# Reshaping a helical minibinder against a bacterial transcriptional regulator

A lysine stood out among the leucines, isoleucines and aromatic rings of this site on a bacterial transcriptional regulator. The starting design, a 68-residue minibinder with three helices, laid nonpolar side chains against that lysine and hydrogen-bonded to it near the binder's C-terminus. Every verdict on binding here came from a computed assessment of a predicted structure, and nothing was measured.

Target sequence, possibly one domain of the protein: MNQTEKKKKAILETTFHLLNQKTIREITVDEIAHKADVSKVTLFKYFHSKNQLINQVIRQNLNQLSLEIKTLIESNLDFNQTYQAILQLKIQQLEHYQPIFSENMMTQYTNSPELLDDDALSLQKQIYLLLFQKGQAEGKISSDYSQEDFLLILSIFNSGVKGLSMNLLIEKAEIVSRFFLNGWK

Starting binder: SPFYFFIAISYIFFLMSGGVKKYVDKIKKQADKTVEYLKKKGEKDLSPDELYEKGLERVLFRLFISPV

Backbone model:
Amino acid sequence: MNQTEKKKKAILETTFHLLNQKTIREITVDEIAHKADVSKVTLFKYFHSKNQLINQVIRQNLNQLSLEIKTLIESNLDFNQTYQAILQLKIQQLEHYQPIFSENMMTQYTNSPELLDDDALSLQKQIYLLLFQKGQAEGKISSDYSQEDFLLILSIFNSGVKGLSMNLLIEKAEIVSRFFLNGWK
Amino acid sequence: SPFYFFIAISYIFFLMSGGVKKYVDKIKKQADKTVEYLKKKGEKDLSPDELYEKGLERVLFRLFISPV
């Protein structure tokens, strides 16, 4: 890894660490540059702004998790084991990160909608379609459904969840899950 | 809002996993931690029920940090 890549990595890792400790407002470019052992000029040369640097940290984290998820989907695990392994990975990440990191991500997504570019949405769709294919190959999802049918049903369910109480969704998750999973058979 | 879109995606993925009871407890535990953080941050105008809703919302959003 060349010197430029080492400096970029140090800046990104330092920024990620600080996002787990304090708010975006409390993080300064001076502190990031100092802890990463680079100049502010170098930092701005690579990342252009604090906002864009934070966006890159978030994108890198999402991309890394996406690669881990694709690896699980492509493994020898069955459909149910694959879903459970992915959820366990997500829960492990949830337990690893401090609540302040989540608040920082929510702030950044709210104020920087460009974080959800077409590449990120395409990756999400790709992962759902890979899981759909695995479920059909194993007989867990009926062969009567097309990929288009699958995406439509997910979209209907997604719209139906909006506006509902989070407590209701969690308290009723078991029976909603049973209904939803049986619908694919 | 893009925010609720990601929460809904996380919930749907959670439903498809099967065996959701095991993970409900973990989600609730993380919601309690998030409520404690929100109290320290000064979210004092919210009732306990409203704080818990926000806590669950944050946890479901954090499960989104992956595209599935």

Each design was built on the best design so far and compared with it. All substitutions were in the binder.

## Design 1: Y23->L, R62->Q and P67->F

Together, these substitutions had a negative predicted effect. In helix 2, Y23 had hydrogen-bonded to the backbone of target Q84 and covered L87, Q88 and I91, whereas leucine reached only I91. In helix 3, Q62 kept arginine's hydrogen bond to target S102. In the tail, F67 traded target S66, L123 and I127 for K90, Q124 and Y128. Losing the tyrosine may have mattered, but its effect was not isolated.

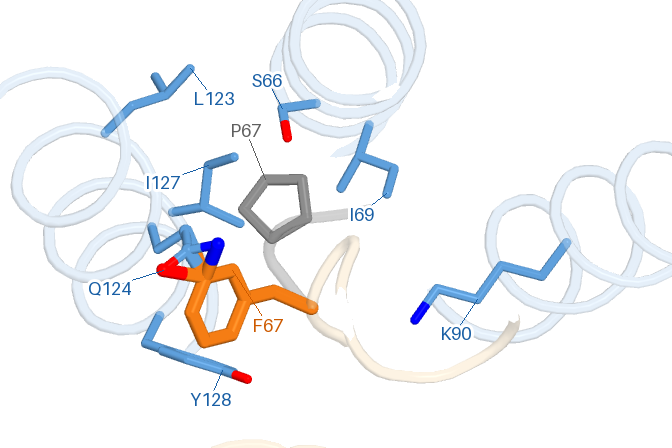
P67->F near target K90, Q124, I127 and Y128, with the old side chain in gray, the new one in orange and target residues in blue. The close-ups each come from a single predicted structure, whose polar contacts are dashed; the text follows the consensus of the predictions, so the two can differ.

## Design 2: R58->K

Predicted binding was essentially unchanged by R58->K, which was not kept. Like arginine, lysine at this helix 3 position formed a salt bridge with target E103 and lay against M106. A positive charge on a long, flexible stem apparently served in either form.

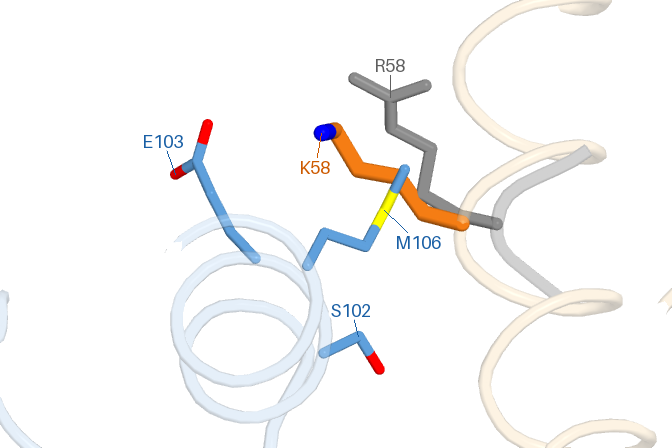
R58->K beside target S102, E103 and M106.

## Design 3: K26->L and V68->S

This pair gave a poorer predicted binder. L26 in helix 2 still met target I91 but could not replace lysine's salt bridge to E95. At the C-terminus, valine had touched target I127 and made a backbone hydrogen bond to K90, while serine bonded to Y83 and Y128 instead. The new polar contacts seemingly did not repay the losses.

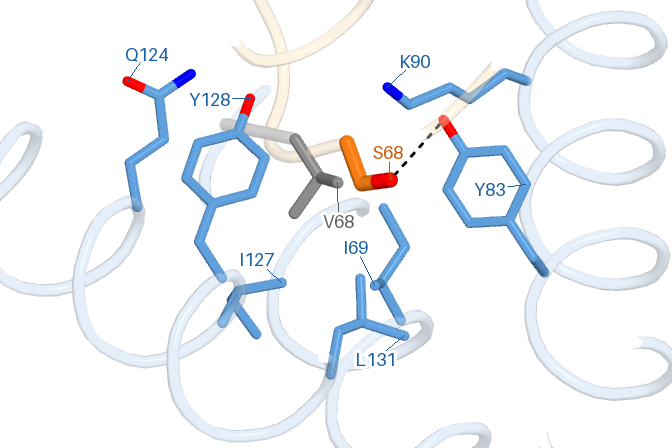
V68->S among target Y83, K90, I127 and Y128.

## Design 4: E53->R and E57->L

The predicted effect of replacing these helix 3 glutamates was negative. E53 had hydrogen-bonded to target S165 and the backbone of M166 and N167, but arginine only grazed N167. A carboxylate can accept hydrogen bonds from backbone amides, which arginine's side chain cannot, so this was a plausible cause. Position 57 also moved from the edge of target M166 onto M106, and the binder shifted on the target.

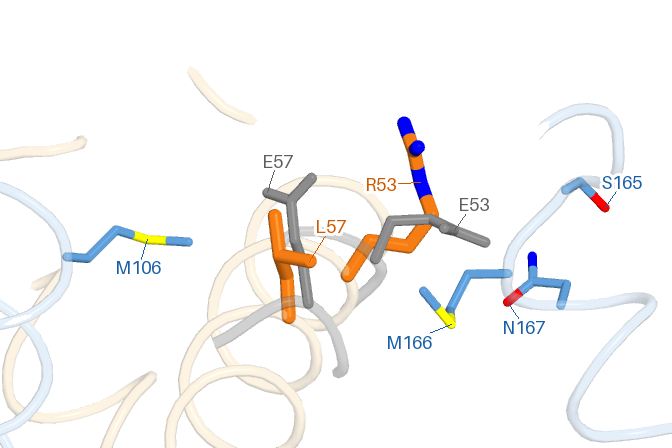
E53->R and E57->L with target M106, S165, M166 and N167.

## Design 5: L15->M, I27->Y and Q30->M

A far poorer predicted binder resulted. In helix 1, M15 retained most of leucine's contacts with target A173, V176 and S177. In helix 2, Y27 leaned on target I91, which isoleucine had only brushed, and M30 stayed against target L94 and E95. Helix 1 lost contacts with target M106, L116 and M166, but the modest changes at the substituted positions did not explain so large a drop.

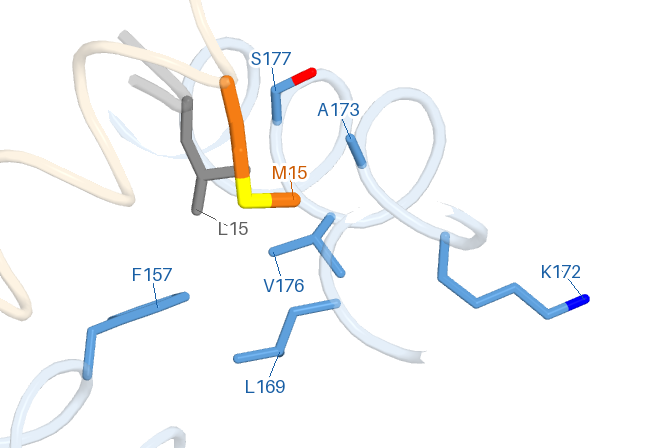
L15->M near target F157, A173, V176 and S177.

## Design 6: L56->F

On its own, L56->F had a negative predicted effect. The helix 3 leucine had nestled among target M166, N167 and I170. Phenylalanine kept only M166, and the binder changed its seating. The broad, rigid ring probably fitted badly in a space suited to a branched side chain, even though both residues are hydrophobic.

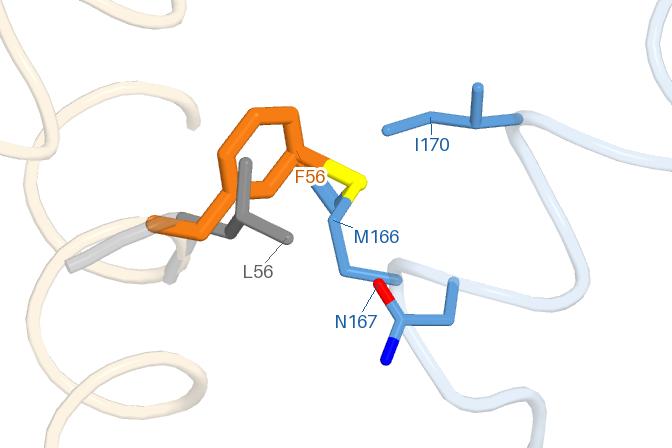
L56->F beside target M166, N167 and I170.

## Design 7: P2->A, R62->M and S66->E

The prediction hardly moved, and these substitutions were dropped. M62 gave up the hydrogen bond to target S102 but spread across Y97, F101 and M105. In the tail, E66 exchanged target L65 and a hydrogen bond to K90 for contact with L62. Near the N-terminus, A2 just reached target L116, where proline had had no steady partner. Gains and losses may have cancelled.

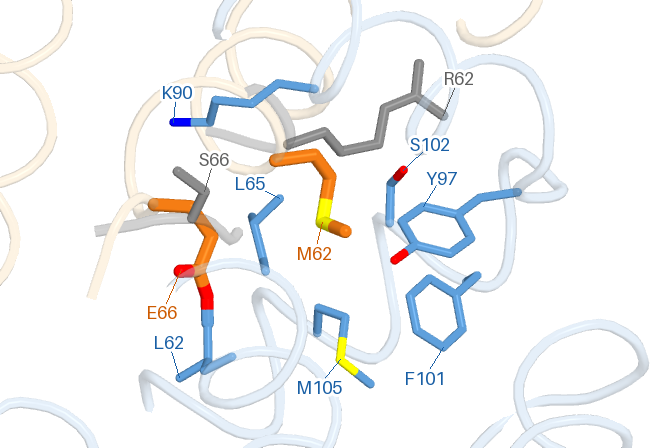
R62->M and S66->E with target L62, L65, K90, Y97, F101, S102 and M105.

## Design 8: F5->S and L60->N

These substitutions made the design a poorer predicted binder. In helix 1, the F5 ring had rested on target N158, whereas S5 offered a backbone hydrogen bond to it. In helix 3, L60 had met target I170, but asparagine merely skimmed M166. Both changes removed nonpolar surface, and either could have been responsible.

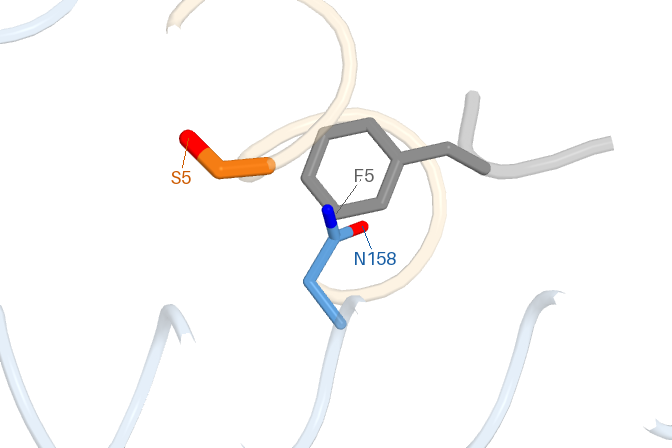
F5->S beside target N158, with the old binder laid onto the new pose.

## Design 9: F5->E

The predicted effect of F5->E was positive, making this the best design so far. Where phenylalanine had simply lain against target N158, glutamate hydrogen-bonded to it and formed a salt bridge with K162. As the only substitution, it earned the credit, probably because a carboxylate complemented an amide and a positive charge better than a ring did.

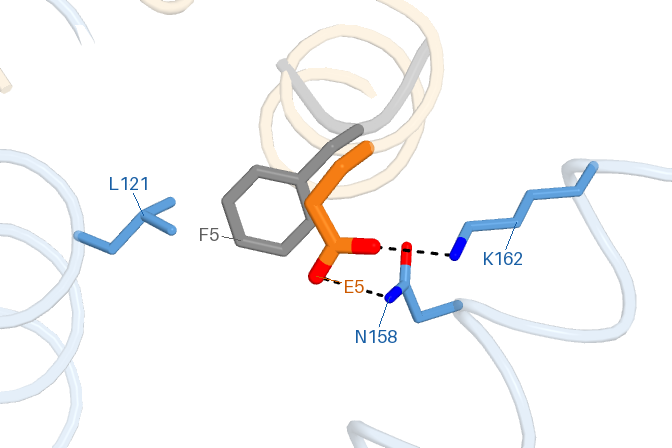
F5->E with target L121, N158 and K162.

## Design 10: K21->R, R58->F and R62->A

Added to the E5 design, this set was about neutral in the prediction and was not retained. R21 in helix 2 turned an existing contact with target E174 into a salt bridge. F58 stayed against target E103 and M106 but lost its salt bridge, and A62 gave up most of arginine's contact with target L94, Y97, F101 and S102. Either those arginines contributed little or gains elsewhere offset their loss.

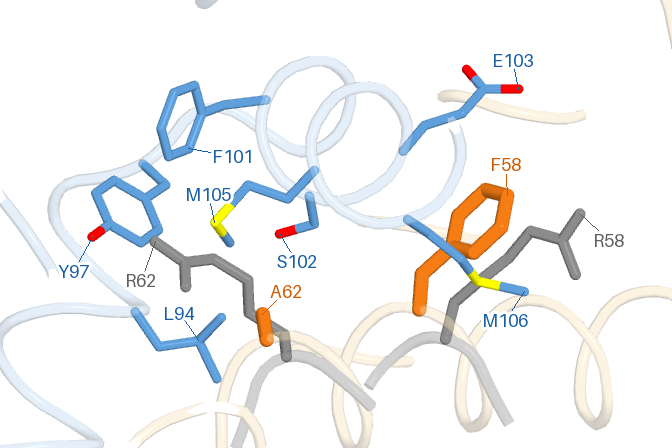
R62->A and R58->F near target L94, Y97, F101, S102, E103 and M106.

## Design 11: E5->D and A8->L

The result was a poorer predicted binder. Aspartate, one carbon shorter than glutamate, held the salt bridge to target K162 but lost the hydrogen bond to N158. One helical turn away, L8 met the same target residues as alanine, N158 and V161, while neighboring binder residues I7 and I9 lost contacts. Shorter reach, added bulk or both may have unsettled helix 1.

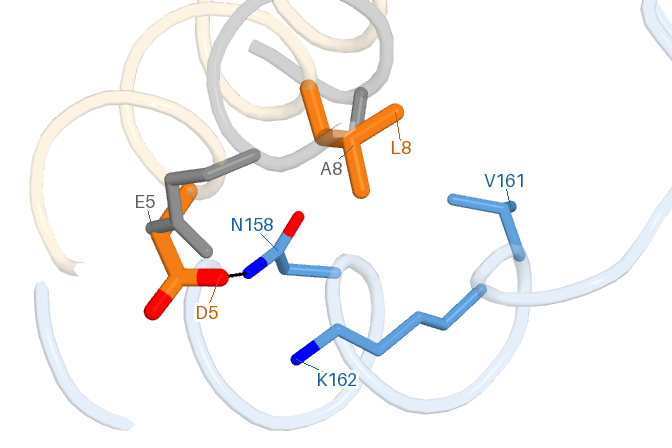
A8->L and E5->D beside target N158, V161 and K162.

## Design 12: L15->S and E57->A

Shrinking these side chains had a negative predicted effect. S15 preserved the backbone hydrogen bond to target S177 but no longer covered A173 and V176. A57 settled against target M166, which glutamate had only brushed. Uncovering the nonpolar patch at position 15 seemed the likelier cost, although the substitutions were not tested separately.

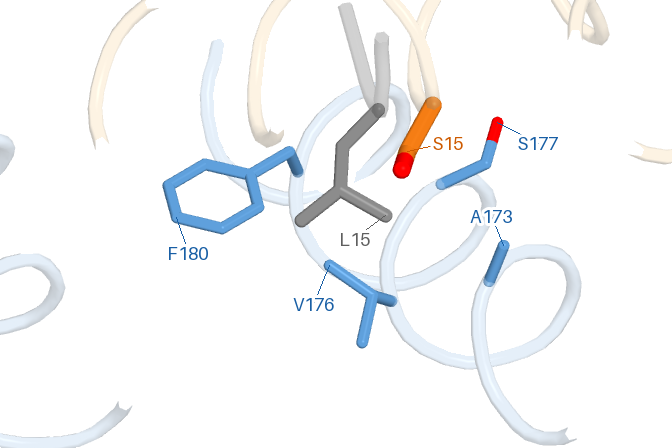
L15->S among target A173, V176, S177 and F180.

## Design 13: F6->I, I12->H and V68->P

This combination produced a better predicted binder and was carried forward with E5. In helix 1, I6 kept target L116 and swapped L121 for Y109. H12 stayed on target F180 while trading F157 and N158 for Y128 and L154. The terminal proline added target Y128 to valine's partners, Q124 and I127. Nearby, binder L15 gained target F180, and binder M16 gained target F79 and W184, though each also lost a contact. A closer fit among the target's aromatic rings may explain the gain, which belonged to the set as a whole.

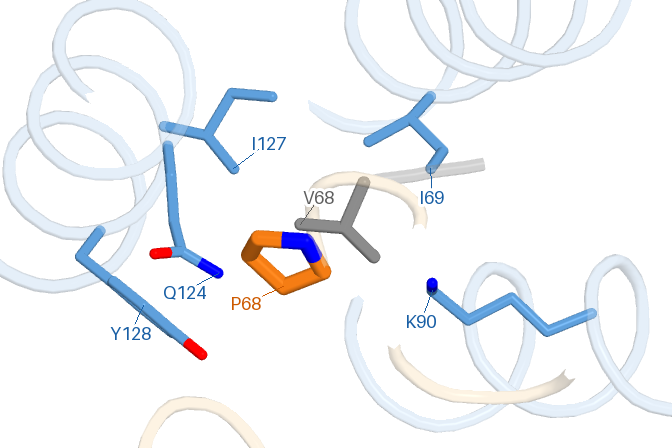
V68->P near target K90, Q124, I127 and Y128.

## Design 14: Y4->S and I9->T

For this helix 1 pair the predicted effect was positive, and both substitutions joined the best design so far. Y4 had lain along target K162, G163, L164 and M166, hydrogen-bonding to the L164 backbone, while serine found no lasting partner. T9 lost the backbone hydrogen bond to target Y128 and only grazed that residue and N158. The contacts, which thinned, did not explain the improvement.

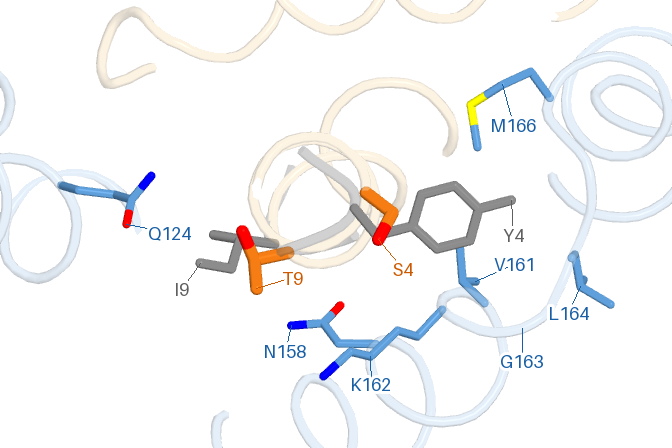
Y4->S and I9->T with target Q124, N158, K162, G163, L164 and M166.

## Design 15: Y23->W and E57->P

These changes yielded a poorer predicted binder. Tryptophan covered more of the target, spanning Q84, L87, Q88 and I91, but lacked tyrosine's hydrogen bond to the Q84 backbone. P57 kept target M166 and lost M106, and the salt bridge from binder K26 to target E95 disappeared. Proline, having no backbone amide hydrogen, may also have strained helix 3.

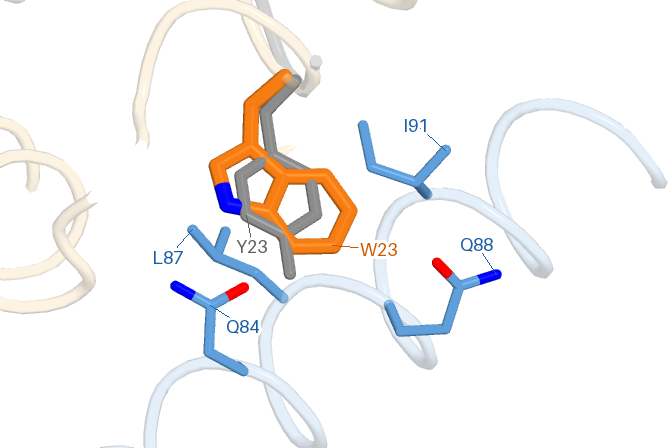
Y23->W against target Q84, L87, Q88 and I91.

## Design 16: K41->M and R62->Q

Predicted binding stayed level, so neither substitution was adopted. M41 in helix 2 lost lysine's salt bridge to target E103 and made no steady replacement. Q62 remained on target L94 and Y97, exchanging F101 and M105 for a hydrogen bond to S102. Neither original charge appeared essential.

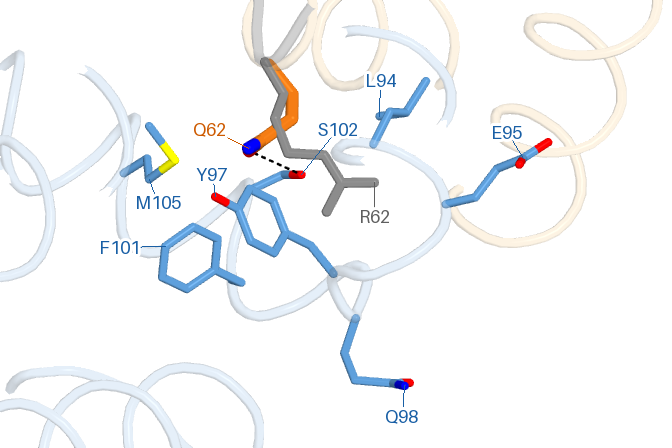
R62->Q near target L94, Y97, F101, S102 and M105.

## The final design

Design 14 was the best overall, carrying Y4->S, F5->E, F6->I, I9->T, I12->H and V68->P. It was a far better predicted binder than the start, and its interface was modelled with confidence.

Final binder: SPFSEIIATSYHFFLMSGGVKKYVDKIKKQADKTVEYLKKKGEKDLSPDELYEKGLERVLFRLFISPP

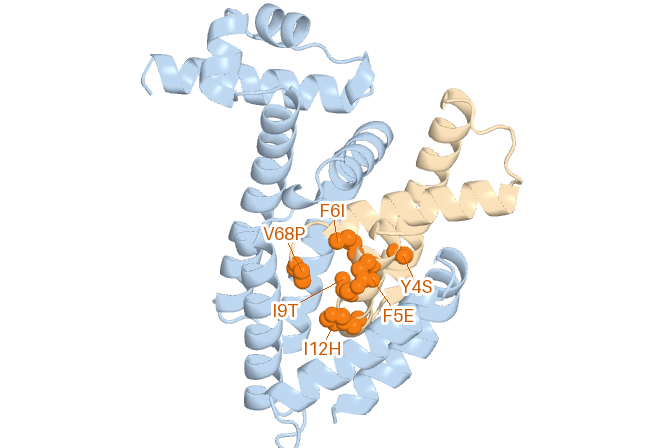
The whole final complex, with the target in pale blue, the binder in pale orange and side chains that differ from the start as orange spheres.

## What this target wants from a binder

The predictions favored a largely hydrophobic core with well-matched polar contacts around it. In helix 1, binder Y11, H12, F13, F14, L15 and M16 covered a surface that included target Y83, L87, Y128, V161 and F180. Leucine was the safest choice at position 15, since designs containing methionine or serine there fell back, albeit with other substitutions present.

The clearest gain came from glutamate at binder position 5, whose salt bridge to target K162 persisted in the final model. Serine at 4 with threonine at 9 was favored as a pair, as was the group of isoleucine at 6, histidine at 12 and proline at 68. Small alanine remained at position 8.

In the other helices, the predictions preferred leucine to phenylalanine at binder position 56, against target M166 and I170. Combined substitutions suggested, less firmly, keeping nonpolar L60 on that same patch, K26 opposite target E95, and Y23 and E53 for their hydrogen bonds to the target backbone. Binder L63 and S66 still hydrogen-bonded to target K90, the lysine amid the nonpolar surface, while binder positions 41, 58 and 62 looked tolerant of change.

The models argued against extra bulk at 56 and possibly 8, and cast doubt on charge reversal at 53, proline within helix 3, and small polar replacements for the leucines at 15 and 60. More contact did not reliably make a better predicted binder.